The target is 50S ribosomal protein L7ae from Clostridia.

Target sequence: MGRPEKNNFSILGLCMRAGKLVTGAQAVEKSIKHGEGVLALIDAAASDGTKKAIHDACEYMQIEYAVLPEGALSRETGKANRMAAAVTDASFAKAIKKCLEQTKQSDTIEGCI

Starting antibody Fv, numbered sequentially along each chain: VH: QVQLVQSGAEVKKPGSSVKVSCKASGGDFGYLSISWVRQAPGQGLEWMGWIAMHSGLTNYAQKFQGRVIITADESSNTAYMELNSLKSEDTAVYYCAKFPSPSFFDWDKNDDENKDIWGQGTMVTVSS VL: DIVLTQTPLSLPVSLGDQASISCRSSQSVERESGRTFLHWYLQKPGQSPKLLIYKVSNRASGVPDRFSGSGSGTDFTLKISRVEAEDLGVYFCSQTTPGPPRTFGAGTKLELK

The predicted pose of the binder on its target:
Amino acid sequence: MGRPEKNNFSILGLCMRAGKLVTGAQAVEKSIKHGEGVLALIDAAASDGTKKAIHDACEYMQIEYAVLPEGALSRETGKANRMAAAVTDASFAKAIKKCLEQTKQSDTIEGCI
Amino acid sequence: QVQLVQSGAEVKKPGSSVKVSCKASGGDFGYLSISWVRQAPGQGLEWMGWIAMHSGLTNYAQKFQGRVIITADESSNTAYMELNSLKSEDTAVYYCAKFPSPSFFDWDKNDDENKDIWGQGTMVTVSS
Amino acid sequence: DIVLTQTPLSLPVSLGDQASISCRSSQSVERESGRTFLHWYLQKPGQSPKLLIYKVSNRASGVPDRFSGSGSGTDFTLKISRVEAEDLGVYFCSQTTPGPPRTFGAGTKLELK
């Protein structure tokens, strides 16, 4: 059992396997700007340049985003050094947002499935 | 804590232009973006446009497209709003503002990111 | 553009009164995710506007419990349970939907009888 507050973003892996998660900073920025990404996810350890680019795209398109614990995105997708992702499916986006908002209230990251 | 300080009041003649500055200080400006909003005397608020400070990406309200130019100097953390071809209807207080980002979850930040920051306002009077 | 219609435009009160301000949008301001970006601002005389309520019902930092927001779809309400002198000023509703522009209601002036 890993640390409770950082362990269970398995919905991100499900989203990836369903083909509804774009990864990589440049691909994410393009996805948002072209109206395909409906939710952005940024690793807390992402470079300032990556954070700025995705933030600006989200603010321009009025797309919500989240900053995830360091390493969560790479761990849950099984791909090394993934600093950013975009969700391209509204149902997955809604579920991910609900889970993260509940995690903030409970001060734990559990049950994001 | 970010603060926004604007340039002083201006009196202009119809047909001229005005350029208002907005300097950001006292915070992390890594992804600062600035909106411009005006308020005619006794009237409501009207969003004019927006700039992302580091990239220069802009977006303008349709009403002001072609008359407003919003620019930024990232090195001085200063945004500028220039309104051209002034008319008496452009008499207003012009505000710069930082509105909350569309973040809904930030693991690294536990403080309330849902507050706005407004400059003090710049009165621009357009009269003959 | 989404038009926000506030009623009343002027609201005379005595201190200690309850106050209720309505904001109606020309079309739904709900996002695909079901979240609504409808906000309330207070502008005191000679001051810049200040965020009071965000996303329909959430009080901004430092805002007293006597302020509450509610509503859905196109109809939204700001209530003040017991008006104090510091609450006097002009209240604006505002919306953000995907794509500019932000729009504001015309304002409701809360003033003493």

All structures and binding changes here are computed predictions, not experimental observations.

## Mutant 1: light P98A

Does light P98A strengthen or weaken the complex?

Prediction: It does neither, so the starting design remains the reference, the best design so far. Light P98, in CDR-L3, only grazes target M61 and Q62, and alanine makes no lasting contact. The proline ring seems to contribute little.

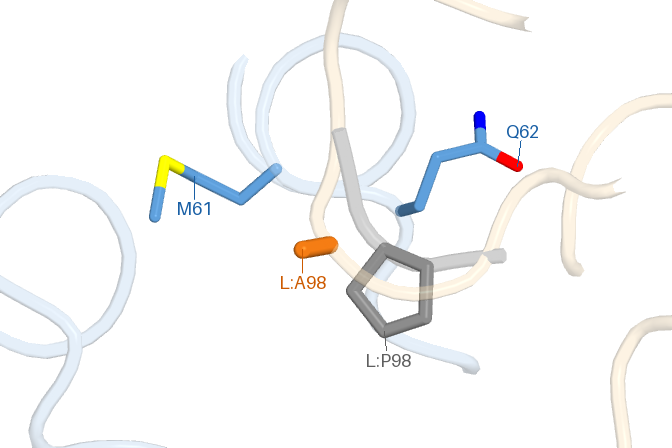
Light P98A near target M61 and Q62, with the old side chain gray, the new one orange and target residues blue. Only one of the repeated predictions is pictured each time, with dashes for its possible hydrogen bonds; some don't hold up in repeat predictions, and the text doesn't count them.

## Mutant 2: heavy D108A

What verdict would you give heavy D108A?

Prediction: Neutral; binding is flat and the reference stays. Aspartate and alanine alike just brush target A44 from CDR-H3. With no charged partner on the target, the carboxylate probably has little to offer.

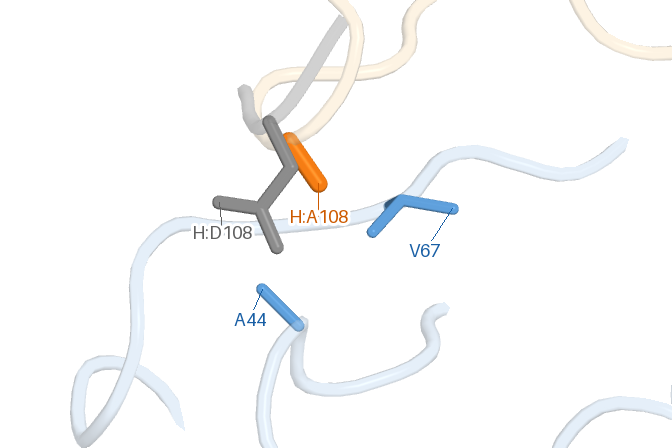
Heavy D108A beside target A44 and V67.

## Mutant 3: heavy Y31S

Could heavy Y31S boost affinity for the target?

Prediction: No, binding likely stays level, and the mutation is not kept. In CDR-H1, serine lies against target K52 and H55 just as tyrosine does, suggesting that the ring is dispensable. Elsewhere, heavy S33 and W50 lose their hydrogen bonds to target E59, while heavy E74 gains a salt bridge with target K52.

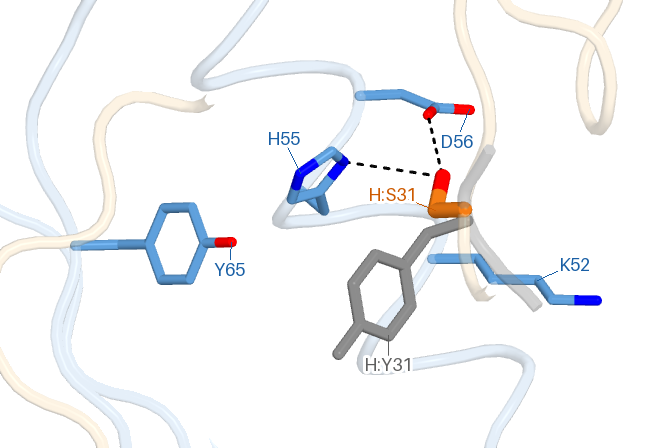
Heavy Y31S with target K52, H55, D56 and Y65.

## Mutant 4: heavy L57V

Is heavy L57V deleterious to binding?

Prediction: Yes, deleterious, and the reference stays. Heavy L57, in CDR-H2, rests against target Y60. Valine is shorter and branches nearer the backbone, but the mutant cannot be placed reliably on the target, so the cause is uncertain.

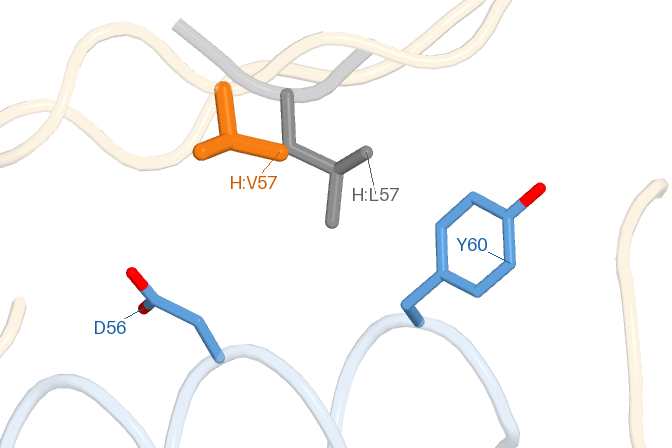
Heavy L57V near target D56 and Y60.

## Mutant 5: heavy L57F

Does heavy L57F make the complex stronger or weaker?

Prediction: Weaker, so leucine remains. Phenylalanine might in principle stack with target Y60, which leucine touches, but again no trustworthy bound arrangement emerges. Hydrophobic character alone appears insufficient here.

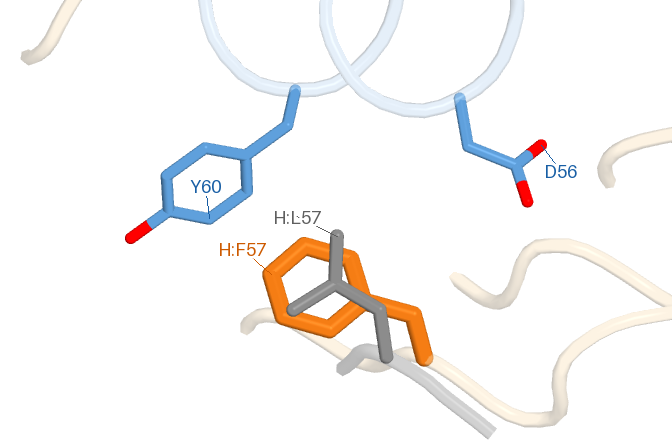
Heavy L57F near target D56 and Y60.

## Mutant 6: light T96Y

How would you judge light T96Y for binding?

Prediction: Unfavourable; binding goes down and the reference stands. Light T96, in CDR-L3, scarcely reaches target Q62, whereas tyrosine presses against it. The added contact does not pay off, perhaps because a large ring fits poorly beside this target loop.

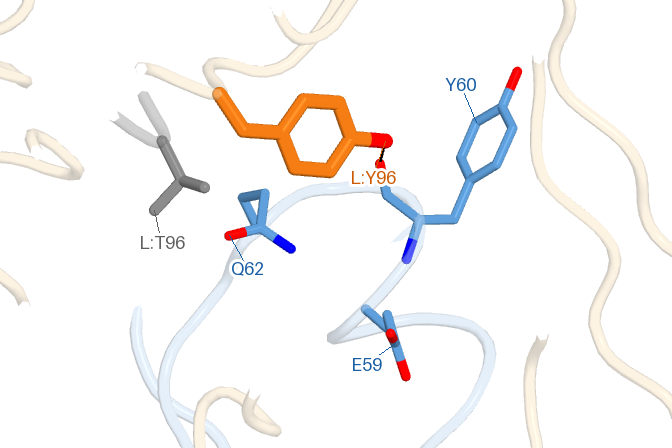
Light T96Y with target E59, Y60 and Q62.

## Mutant 7: heavy W50H

Could heavy W50H raise affinity?

Prediction: No, it likely reduces binding and is dropped. Heavy W50, in CDR-H2, hydrogen-bonds to target E59 and covers both E59 and Y60. Histidine still touches E59 and bonds to its backbone, but no longer reaches Y60. Heavy N59 also loses target Y60, and heavy S101 moves its hydrogen bond from target H55 to Y65. The broad indole probably supports this helix face better than the smaller ring can.

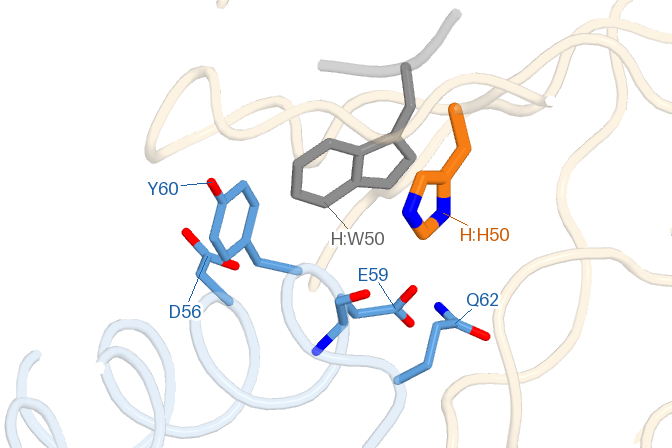
Heavy W50H with target D56, E59, Y60 and Q62.

## Mutant 8: light R35N

Is light R35N harmful to binding?

Prediction: No; it is advantageous, and this mutant becomes the reference. Light R35, in CDR-L1, forms a salt bridge with target E101 but sits near the like charge of target K97. Neutral asparagine gives up the bridge, instead touching and hydrogen-bonding to both target E64 and K97, while light S33 loses its bond to K97. Relief of repulsion, together with a polar group suited to these oppositely charged residues, plausibly outweighs the losses.

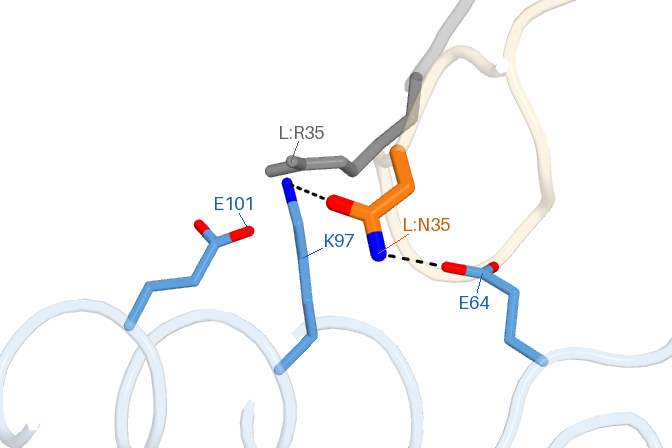
Light R35N among target E64, K97 and E101.

## Mutant 9: light T96K

Does light T96K strengthen or weaken binding?

Prediction: It weakens it, so the reference keeps light R35N alone. In this background light T96 hydrogen-bonds to target Q62, which lysine hardly touches. Taken with the tyrosine result, this suggests that a compact side chain suits the position better than a long or bulky one.

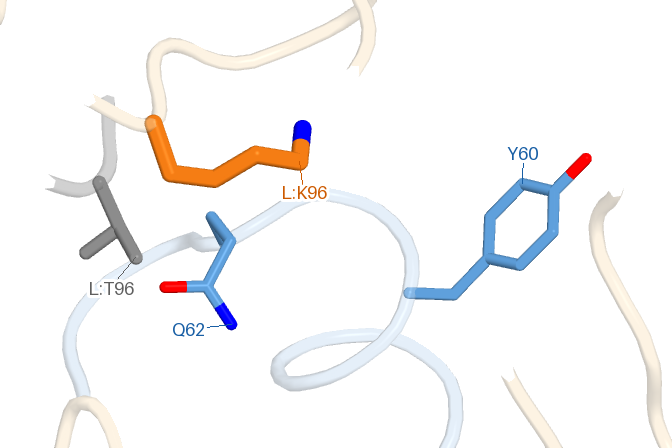
Light T96K near target Y60 and Q62.

## Mutant 10: light P98G

What is your verdict on light P98G?

Prediction: Neutral; binding holds steady and proline stays. Light P98 now leans on target I63, and glycine forfeits that contact, while heavy P102 regains one with target C58. As with alanine, losing the ring appears to cost little.

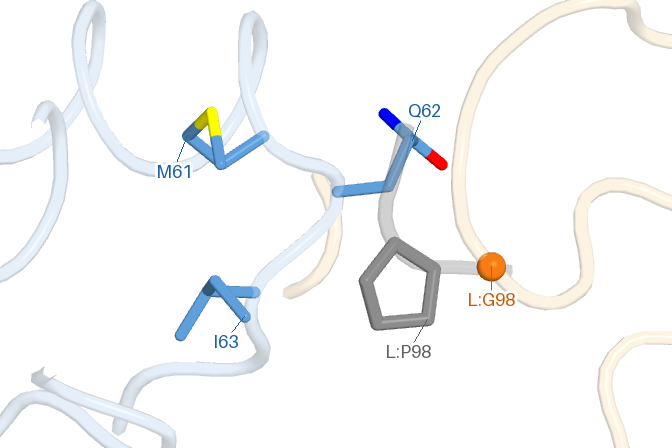
Light P98G beside target M61, Q62 and I63.

## Mutant 11: heavy F105L

Could heavy F105L improve affinity?

Prediction: No, binding likely stays level, leaving the reference unchanged. Heavy F105, in CDR-H3, nestles against target A66, L68 and L100, while leucine meets L100 and K104. Both keep the backbone hydrogen bond with target V67. That strand pairing and some nonpolar cover for L100 may matter more than aromaticity.

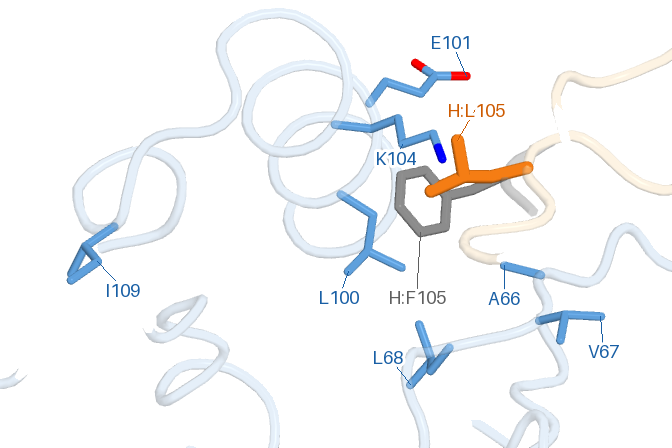
Heavy F105L with target A66, V67, L68, L100, E101, K104 and I109.

## Mutant 12: heavy L57S

Is heavy L57S deleterious?

Prediction: No, it is neutral, and it is not carried forward. Serine loses leucine's contact with target Y60, while elsewhere light K55 gains a salt bridge with target E64. The leucine contact therefore seems expendable in this background. The contacts do not explain why serine is tolerated when valine and phenylalanine, tested on the earlier reference, are not.

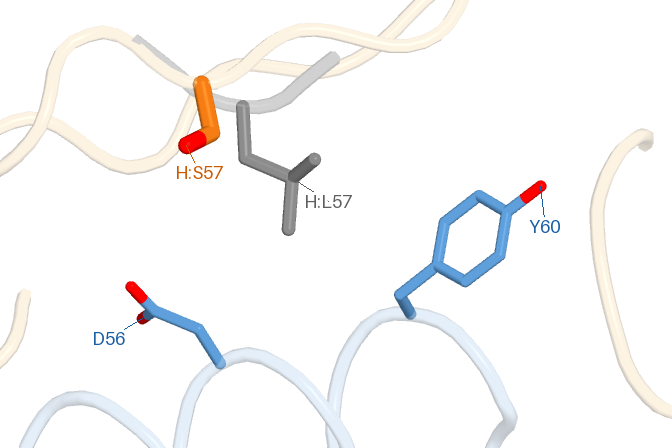
Heavy L57S near target D56 and Y60.

## Mutant 13: heavy F105Y

Does heavy F105Y tighten or loosen the complex?

Prediction: Neither, so phenylalanine stays. Tyrosine keeps the contacts with target A66 and L100 and the backbone bond with V67, trading L68 for contacts with V67 and K104. Its hydroxyl adds no hydrogen bond to the target. The site appears to accept several large, mostly nonpolar side chains.

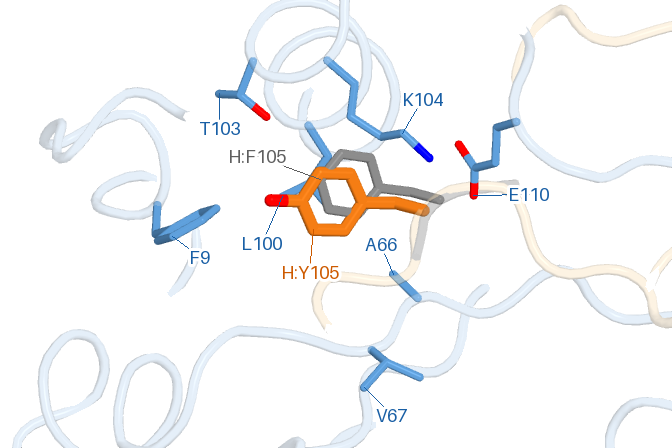
Heavy F105Y with target F9, A66, V67, L100, T103, K104 and E110.

## Mutant 14: light S33E

What verdict does light S33E earn for binding?

Prediction: Favourable; binding goes up, and light R35N + light S33E becomes the reference. Light S33, in CDR-L1, hydrogen-bonds to target E64 and touches K97. Glutamate instead lies along the target helix at A90 and A93 and bonds to K97 through its own backbone. Light N35 lets go of target K97, while light K55 and heavy K98 gain salt bridges with target E64 and E59, respectively.

Longer reach, and perhaps a negative charge near this lysine-bearing helix, may explain the gain, although the glutamate forms no salt bridge itself.

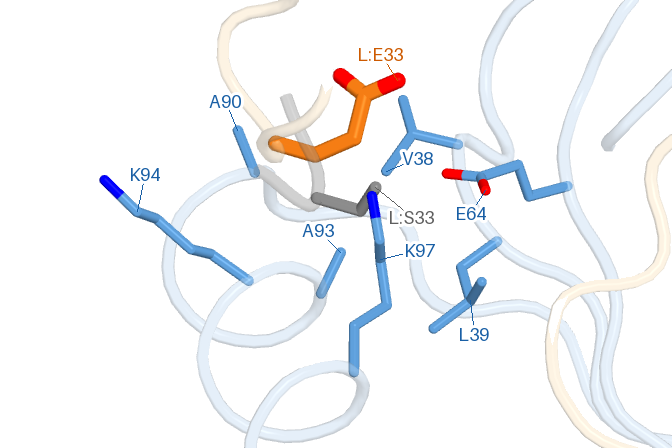
Light S33E with target V38, L39, E64, A90, A93, K94 and K97.

## Mutant 15: heavy S103R

Could heavy S103R boost affinity?

Prediction: Yes, it likely boosts binding, and it joins the two light mutations in the new reference. Heavy S103, in CDR-H3, touches only target Y65, whereas arginine spans Y65 and V67. Nearby, heavy P102, F104 and W107 add contacts with target H55, E101 and T103, respectively, though the heavy K98 salt bridge and heavy S101's bond to target H55 disappear. Arginine has no salt bridge here, so the benefit probably comes from its long side chain covering more of the target strand.

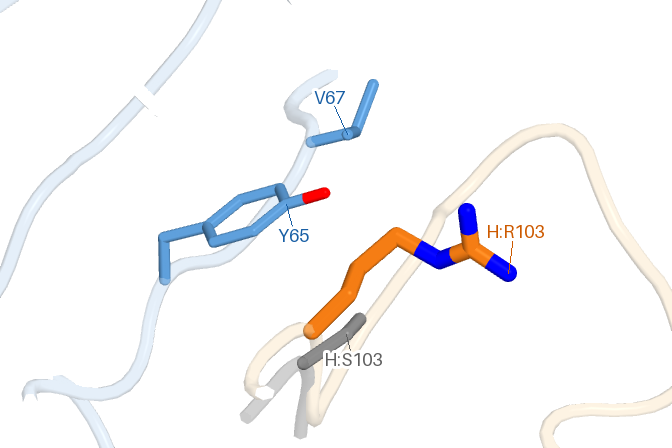
Heavy S103R beside target Y65 and V67.

## Mutant 16: heavy P102L

Is heavy P102L detrimental to binding?

Prediction: No, it is neutral, and the reference is retained. Heavy P102, in CDR-H3, sits against target H55, C58, E59 and Y65. Leucine exchanges H55 and C58 for Q62, I63 and E64, and heavy W50 loses its hydrogen bond to target E59. The backbone bond with target Y65 survives, and the altered contacts seem to balance out.

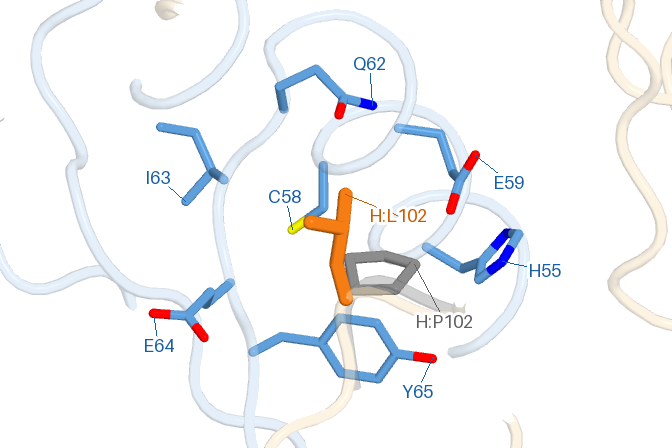
Heavy P102L with target H55, C58, E59, Q62, I63, E64 and Y65.

## Mutant 17: light N35T

Does light N35T strengthen or weaken the complex?

Prediction: It does neither, so asparagine stays. Light N35 hydrogen-bonds to target E64, and threonine bonds to target K97 instead. Either partner seems adequate, consistent with the earlier gain coming from replacing arginine with a small, uncharged polar residue.

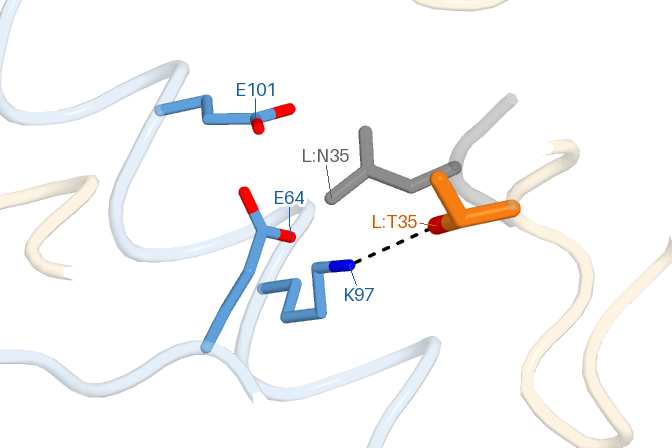
Light N35T among target E64, K97 and E101.

## What this target wants

The best design is light R35N + light S33E + heavy S103R. It is predicted to bind far better than the starting design, with a confidently modelled interface.

Final sequence: VH: QVQLVQSGAEVKKPGSSVKVSCKASGGDFGYLSISWVRQAPGQGLEWMGWIAMHSGLTNYAQKFQGRVIITADESSNTAYMELNSLKSEDTAVYYCAKFPSPRFFDWDKNDDENKDIWGQGTMVTVSS VL: DIVLTQTPLSLPVSLGDQASISCRSSQSVEREEGNTFLHWYLQKPGQSPKLLIYKVSNRASGVPDRFSGSGSGTDFTLKISRVEAEDLGVYFCSQTTPGPPRTFGAGTKLELK

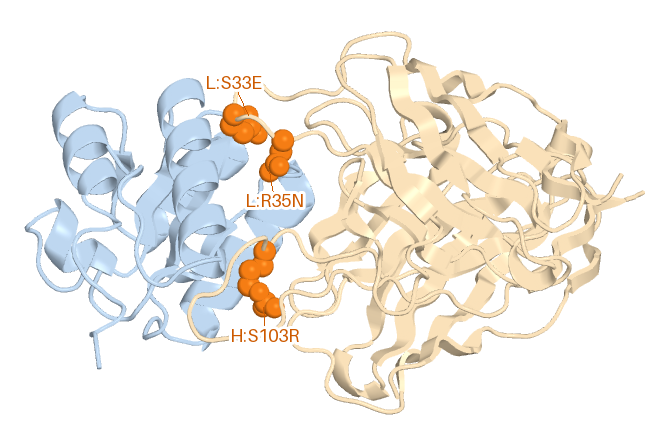
The final complex, with the target pale blue, the binder pale orange and side chains that differ from the start as orange spheres.

The predictions favour a CDR-H3 that pairs with the target strand, heavy P102 and F104 making backbone bonds with target Y65, and heavy F105 and W107 with V67. Heavy F104 and W107 make broad contacts but are untested by mutation. Heavy 103 benefits from arginine's reach, heavy 105 accepts phenylalanine, leucine or tyrosine, and heavy 102 takes proline or leucine.

At the target helix bearing E59 and Y60, the predictions favour tryptophan at heavy 50. Around target E64, A93 and K97, they favour a small neutral polar residue at light 35 and glutamate at light 33. Light 96 does best with compact threonine beside target Q62, while heavy 31, heavy 108 and light 98 tolerate smaller residues without gain.

The choices to avoid, by these predictions, are arginine at light 35 next to target K97, tyrosine or lysine at light 96, histidine at heavy 50, and valine or phenylalanine at heavy 57.